The target is the CRISPR system Cms protein Csm2, from Spirosomataceae.

Target sequence: MPAYNRIEFSKGWIESGITDDCIIFAEGFGSHLERNRFTTSQIRNVFGEIKRIQMSGFDKQEAKTDFLLLRPKMAYAAKRAQDKDRQATGAADFEQVMKLAHEAVKARTPNDTVRFKNFCDFIEAILAYHKAAGGRD

Starting minibinder: SPPTDEEIRRLLRRRSLFSDEPPTNEDDLNFLRIDIIQSKRKLAQTDNPALRRVLRLLIRSNEREYRRVRRRLQ

Modelled complex:
């Protein structure tokens, strides 16, 4: 996929902010992740790391370095998740989407703070619809 | 009073990314509390309609989950 939903990831959501199309994507993708063994604990671990970077202040070079390191950390974590459970294909799909969104931030270039904010909003959209798909109530 | 940024950082200390270790009920409550507080703050600051829909959904889901986890501890 991207055939796991009808709308492909758009770097515009990172560059200019999330839109109604991002909601359609997040709903489909969140459901896909839930069905493919990507757990709330796993997405919370990623979101926690992003919150730590955000609270450090993305204008600081240390925060930008932590963000850049997030990419190889996610790639490694997705590999390990699938090594432990071959049916945990959601981790690989999440990592692939995160790679695209992360690349769109273009850390250490002008206006990256705005794009990082949009990146955080994007991840929140995925978290929100993943939780909705899990039927937790 | 609202938690400080430093208190939030301490509460968000965590394990490896994509860890399959199940969270404790305390870990769940800490994450939910922090995310609810931050989501409400962000909702008050944005006029992006898509983001507002995301934040309202997330707050509602997290508040329900918080109550559910809290009941398990009683």
């Amino acid at each position: 996929m991207p055939a796991y939903n009808r709308i492909e990831f758009s770097k515009g959501w990172i560059e200019s902010g999330i839109t109604d199309d991002c909601i359609i994507f997040a709903e489909g993708f969140g459901s896909h992740l839930e069905r493919n063994r990507f757990t709330t604990s796993q997405i919370r671990n990623v979101f926690g790391e992003i919150k730590r970077i955000q609270m450090s202040g993305f204008d600081k070079q240390e925060a930008k370095t932590d963000f850049l390191l997030l990419r190889p950390k996610m790639a490694y974590a997705a590999k390990r998740a699938q090594d432990k459970d071959r049916q945990a294909t959601g981790a690989a799909d999440f990592e692939q989407v995160m790679k695209l969104a992360h690349e769109a931030v273009k850390a250490r270039t002008p206006n990256d703070t705005v794009r990082f904010k949009n990146f955080c909003d994007f991840i929140e959209a995925i978290l929100a619809y993943h939780k909705a798909a899990g039927g937790r109530d | 009073s609202p938690p400080t940024d430093e208190e939030i950082r301490r509460l968000l200390r965590r394990r490896s990314l994509f860890s399959d270790e199940p969270p404790t009920n305390e870990d769940d409550l800490n994450f939910l509390r922090i995310d609810i507080i931050q989501s409400k703050r962000k909702l008050a600051q944005t006029d992006n309609p898509a983001l507002r829909r995301v934040l309202r959904l997330l707050i509602r889901s997290n508040e329900r989950e918080y109550r559910r986890v809290r009941r398990r501890l009683q």

All structures and binding changes described here are computed predictions, not experimental observations.

The first round changed Ala50 to Leu in the binder's third helix, where the alanine rested against target Ile18, Thr19 and Ile23. The predicted outcome for binding was essentially no change, so the starting design remained the baseline. Leucine also reached target Asp20, but a nearby hydrogen bond disappeared, perhaps offsetting the extra packing.

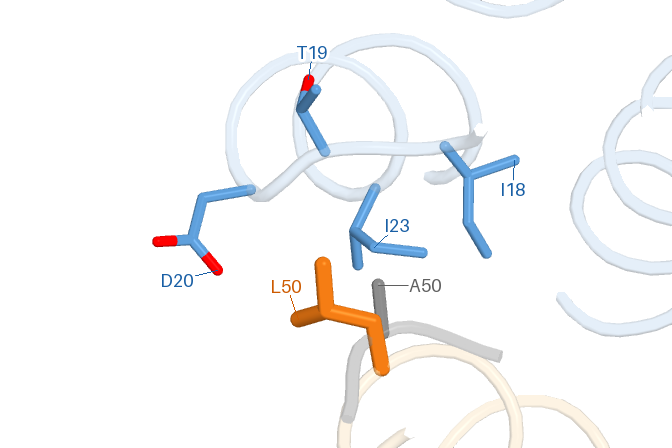
Ala50 to Leu, with the old side chain in gray, the new one in orange, and target Ile18, Thr19, Asp20 and Ile23 in blue. Throughout, dashed lines are the polar contacts of just the one model drawn; a bond that most other predictions lack is treated as absent in the text.

Next came Ser39 to Asn in helix 2 and Ser61 to Leu in helix 3. Ser39 had no steady partner, and Ser61 only grazed target Lys131. The computed result was a gain, and this pair became the baseline. Leu61 settled against target Lys131 and Ala132, while Asn39 hardly reached the target. Added nonpolar packing is the likelier explanation, though neither mutation was tested alone.

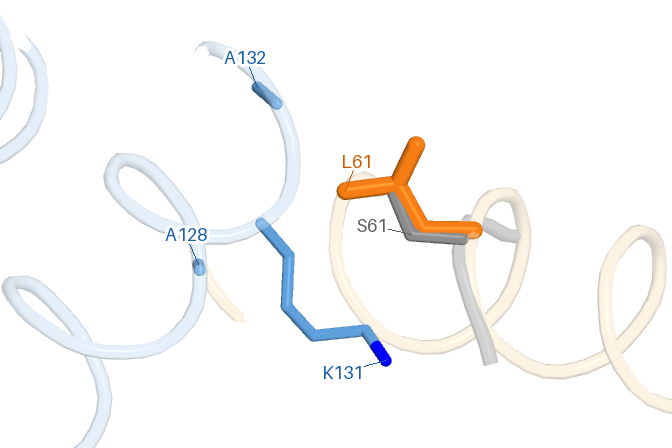
Ser61 to Leu, beside target Ala128, Lys131 and Ala132.

Round three combined Arg15 to Val with Leu61 to Asp. Arg15, in the loop after helix 1, lay against the similarly charged target Arg44, while Leu61 covered target Lys131 and Ala132. Predicted affinity was compromised. Val15 shifted to target Asn45, and Asp61 made only glancing contact, suggesting that a short, charged side chain could not replace leucine's packing.

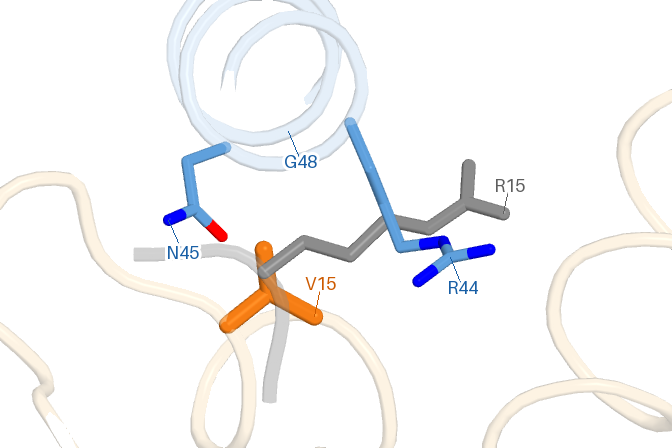
Arg15 to Val, near target Arg44, Asn45 and Gly48.

Leu32 to Arg in helix 2 was then tried with Leu51 to Phe and Asn62 to Tyr in helix 3. Leu51 sat on target Ile18 and Asp121, while Leu32 and Asn62 brushed target Arg44 and Lys131, respectively. With these mutations, affinity was expected to decrease. Both rings added packing, but Arg32 put a positive charge near target Lys131, and binder Lys42 lost its salt bridge to target Asp121. Those electrostatic costs may have dominated.

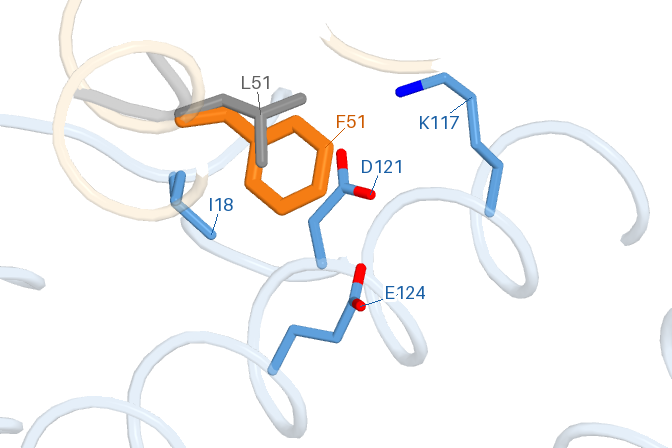
Leu51 to Phe, among target Ile18, Lys117, Asp121 and Glu124.

Round five changed only Arg15 to Phe, at the loop position against target Arg44. Owing to this mutation, the modelled complex strengthened, and Phe15 joined the baseline. It kept both the packing on target Arg44 and a backbone hydrogen bond to target Arg52. An aromatic ring can lie against arginine without charge repulsion, which probably explains the gain.

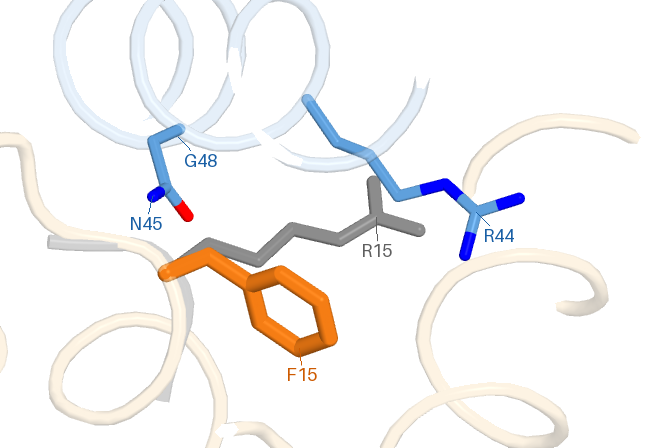
Arg15 to Phe, with target Arg44, Asn45 and Gly48.

The same loop next received Ser16 to Pro, Ser19 to Met and Pro23 to Asn. Only Ser16 had steady partners, hydrogen bonding to target Asn45 and Glu49. Against the baseline, the trio was predicted to make a poorer binder. Met19 and Asn23 scarcely reached the target, and binder positions 16 and 17 both lost hydrogen bonds to target Glu49. New contacts elsewhere in the loop apparently did not compensate for the combined changes.

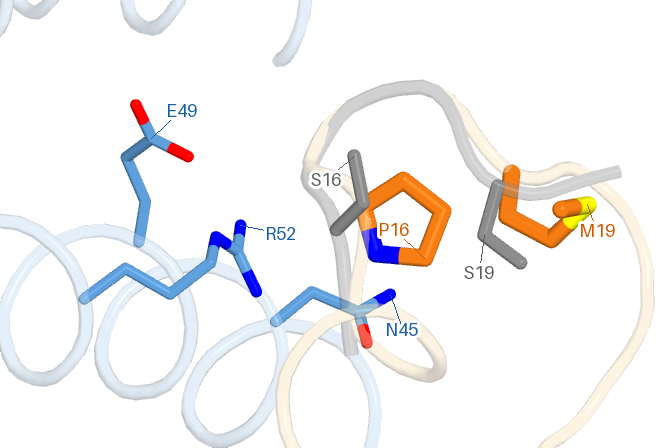
Ser16 to Pro and Ser19 to Met, with target Asn45, Glu49 and Arg52.

Round seven paired Phe15 to Val with Asp35 to Ser. Phe15 leaned on target Arg44, and Asp35, in helix 2, formed a salt bridge with target Lys51. The predicted outcome was a decline. Valine again touched target Asn45 instead of Arg44, and Ser35 had no lasting contact. Losing either the ring or the charge pair could have been responsible.

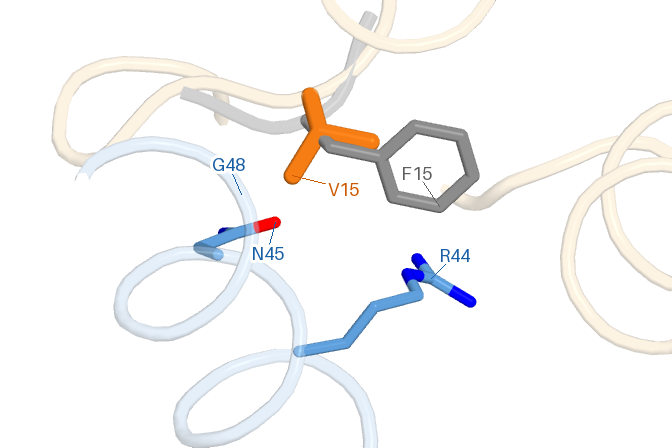
Phe15 to Val, alongside target Arg44, Asn45 and Gly48.

Asp20 to Asn altered a loop residue that formed a salt bridge with target Arg80. Computed binding was on a par with the baseline, and the mutation was not kept. Asn20 only skimmed that arginine, so the bridge seems to have contributed little, as is common for exposed charge pairs.

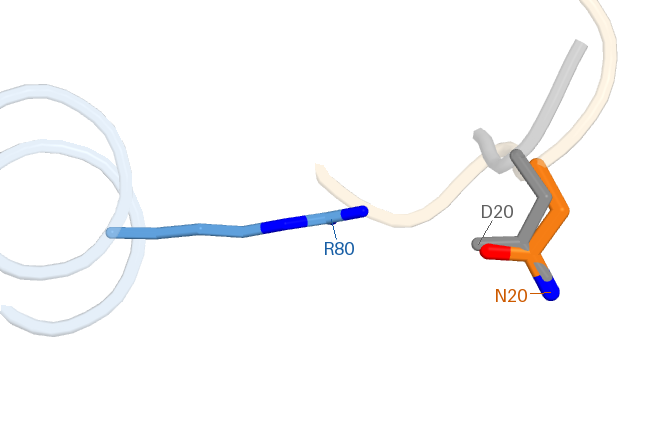
Asp20 to Asn, opposite target Arg80.

Ser16 to Pro then returned alone, replacing the serine bonded to target Asn45 and Glu49. Predicted affinity was essentially unaltered, and the baseline stood. Proline kept the backbone bond to target Asn45, while both loop bonds to target Glu49 vanished again. Their loss alone therefore seems insufficient to explain round six.

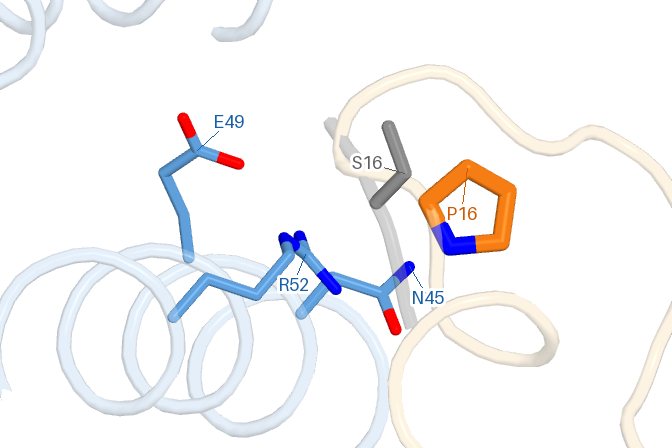
Ser16 to Pro, near target Asn45, Glu49 and Arg52.

Round ten brought Ile8 to Ser and Leu17 to Met. Ile8, in helix 1, touched target Met55, while Leu17 nestled among target residues including Val46, Met74 and Ala77. Affinity was expected to stay put, and neither mutation was retained. Ser8 still touched target Met55, and Met17 preserved most of leucine's contacts, consistent with one sizeable nonpolar side chain standing in for another.

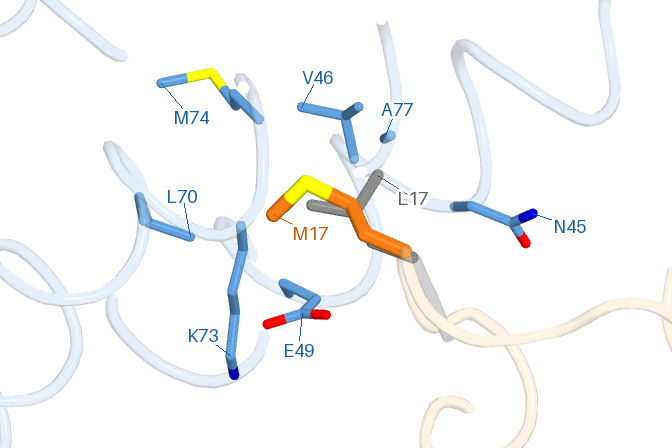
Leu17 to Met, among target Val46, Glu49, Lys73, Met74 and Ala77.

Leu51 to Ile reshaped the side chain lying on target Ile18 and Asp121. The modelled complex held about as well as before, leaving the baseline in place. Isoleucine kept both partners, so the exact branching probably mattered little here.

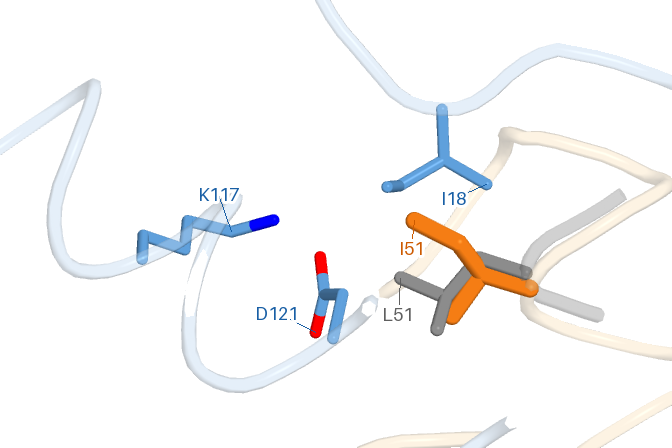
Leu51 to Ile, beside target Ile18, Lys117 and Asp121.

Ala50 to Tyr and Arg64 to Tyr followed in helix 3. Ala50 touched target Ile18, Thr19 and Ile23, whereas Arg64 had no stable contact. The pair was predicted to leave binding unchanged and was set aside. Tyr64 found no partner, and Tyr50 added target Asp20, just as leucine had. Position 50 appeared to accept bulk without rewarding it.

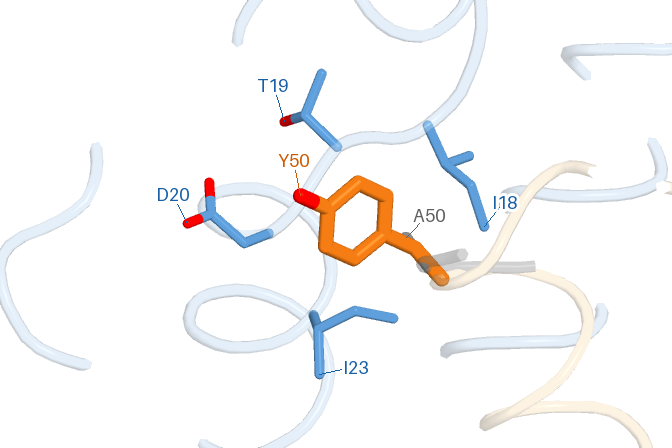
Ala50 to Tyr, with target Ile18, Thr19, Asp20 and Ile23.

Round thirteen changed Val54 to Ser, where helix 3 met target Glu124 and Ala125. The computed outcome was no real change, and valine stayed. Serine kept only the alanine contact, but a salt bridge appeared between binder Arg53 and target Asp20, possibly making up the difference.

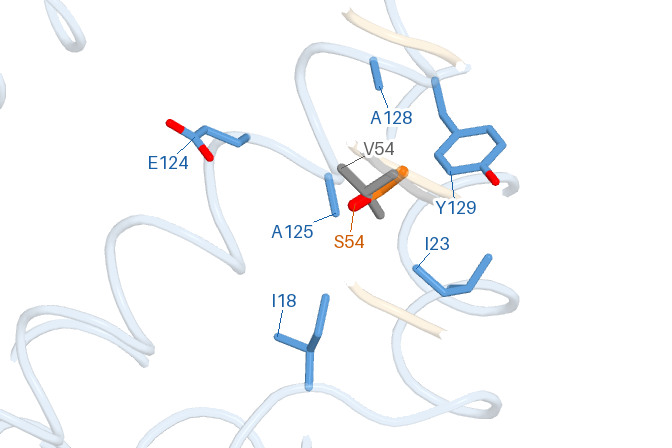
Val54 to Ser, with target residues including Glu124, Ala125 and Ala128.

Leu12 to Ile was next paired with Val54 to Gln. Leu12, in helix 1, lay against target Lys51 and Arg52 and made a backbone hydrogen bond to the latter, while Val54 touched target Glu124 and Ala125. The result was a large predicted loss relative to the baseline. The binder could not be placed reliably on the target, so there were no trustworthy contacts to explain it.

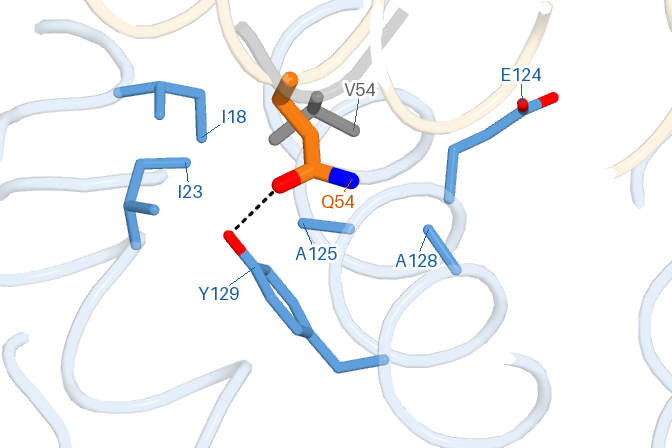
Val54 to Gln, with target residues including Ile18, Glu124 and Ala125.

Round fifteen combined Arg9 to Glu in helix 1 with Asn62 to Tyr. Arg9 rested on target Met55, and Asn62 grazed target Lys131. Predicted affinity was severely compromised. Glu9 nearly lost touch with the methionine, while Tyr62 gained a hydrogen bond to target Glu124 and packed against it and Ala128. These contacts do not explain so large a drop, though the charge reversal or the bulky ring may have contributed.

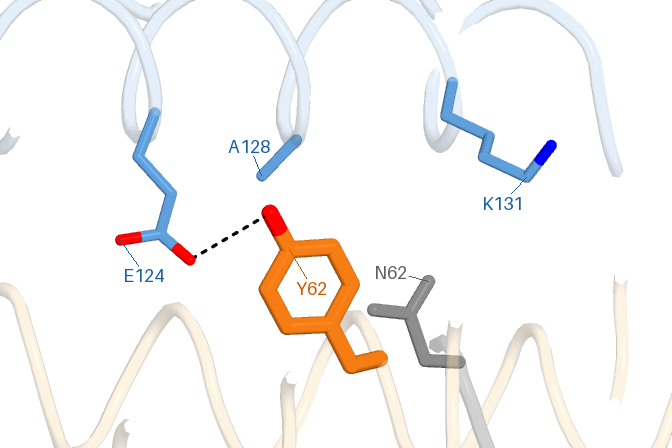
Asn62 to Tyr, near target Glu124, Ala128 and Lys131.

Asp20 to Asn then reappeared with two helix 2 mutations, Asn25 to Asp and Asp28 to Ile. Asp20 and Asp28 formed salt bridges with target Arg80 and Arg44, respectively, and Asn25 had no steady partner. Affinity was expected to increase, and all three entered the baseline. Asn20 hydrogen bonded to target Arg80, Asp25 remained unengaged, and Ile28 lay against target Arg44. Since Asp20 to Asn alone had been neutral, isoleucine's packing is a plausible contributor, although it was never isolated.

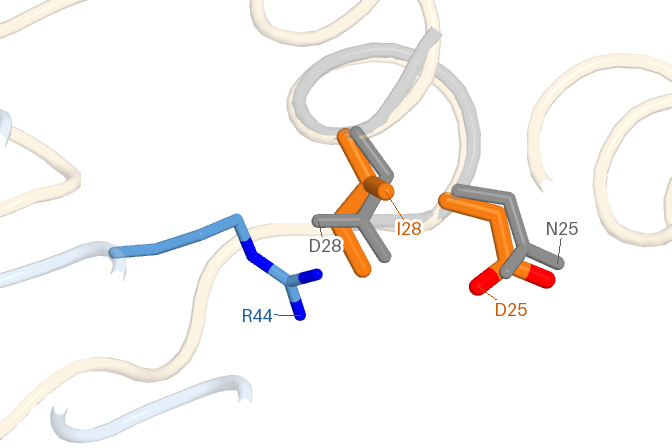
Asp28 to Ile and Asn25 to Asp, with target Arg44.

Round seventeen tried Leu12 to Ala, Ser16 to Thr and Val54 to Leu. Leu12 touched target Lys51 and Arg52, Ser16 bonded to target Glu49, and Val54 met target Glu124 and Ala125. The combination was predicted to make a poorer binder than the baseline. Thr16 and Leu54 kept their partners, but Ala12 lost target Lys51, and backbone bonds from binder positions 12 and 15 to target Arg52 disappeared. A looser grip around position 12 is a likely cause.

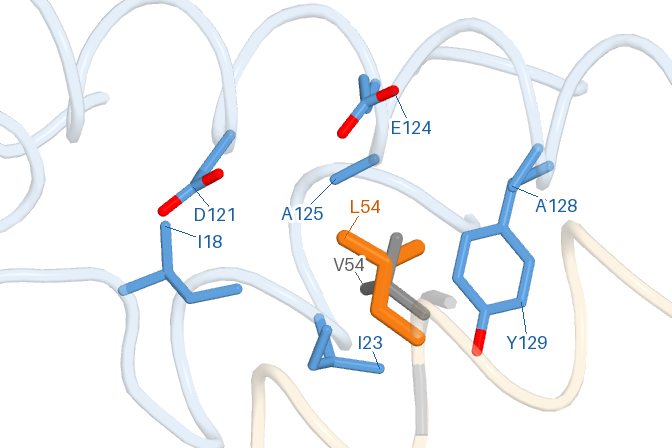
Val54 to Leu, with target residues including Asp121, Glu124 and Ala125.

The best design was the one from round sixteen, carrying Arg15 to Phe, Asp20 to Asn, Asn25 to Asp, Asp28 to Ile, Ser39 to Asn and Ser61 to Leu. It was predicted to bind far better than the start, with a confidently modelled interface.

Final sequence: SPPTDEEIRRLLRRFSLFSNEPPTDEDILNFLRIDIIQNKRKLAQTDNPALRRVLRLLIRLNEREYRRVRRRLQ

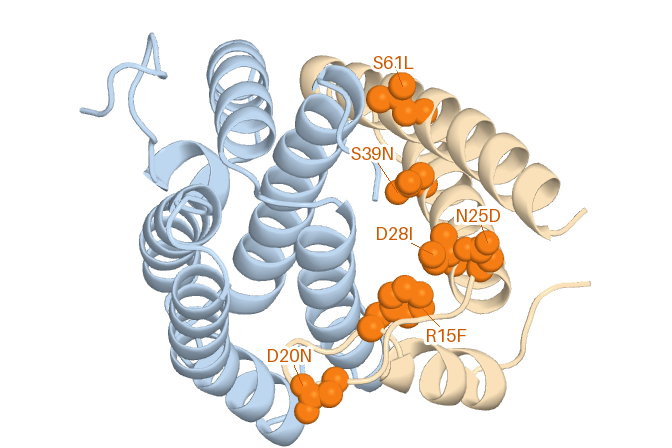
The final complex, with the target in pale blue, the binder in pale orange and side chains that differ from the start as orange spheres.

For this target, the predictions favor nonpolar packing against its long, positively charged side chains. The clearest case is an aromatic ring at binder position 15 against target Arg44. Ile28 against the same arginine and Leu61 against target Lys131 fit the pattern, although both arrived with other mutations.

The rest of the modelled interface rests on binder Leu12 beside target Lys51 and Arg52, leucine or methionine at position 17, and a nonpolar helix 3 face at positions 51, 54, 57 and 58. Binder Asp35, Lys42 and Glu65 supply complementary charges. Extra bulk at position 50 brought no predicted benefit.

The predictions argue against placing a positive charge beside target Arg44 or Lys131. They also suggest caution with valine at binder position 15, aspartate at 61, tyrosine at 62, larger residues at 54, and replacing Arg9, Leu12 or Asp35, though each of these was tested only in combination.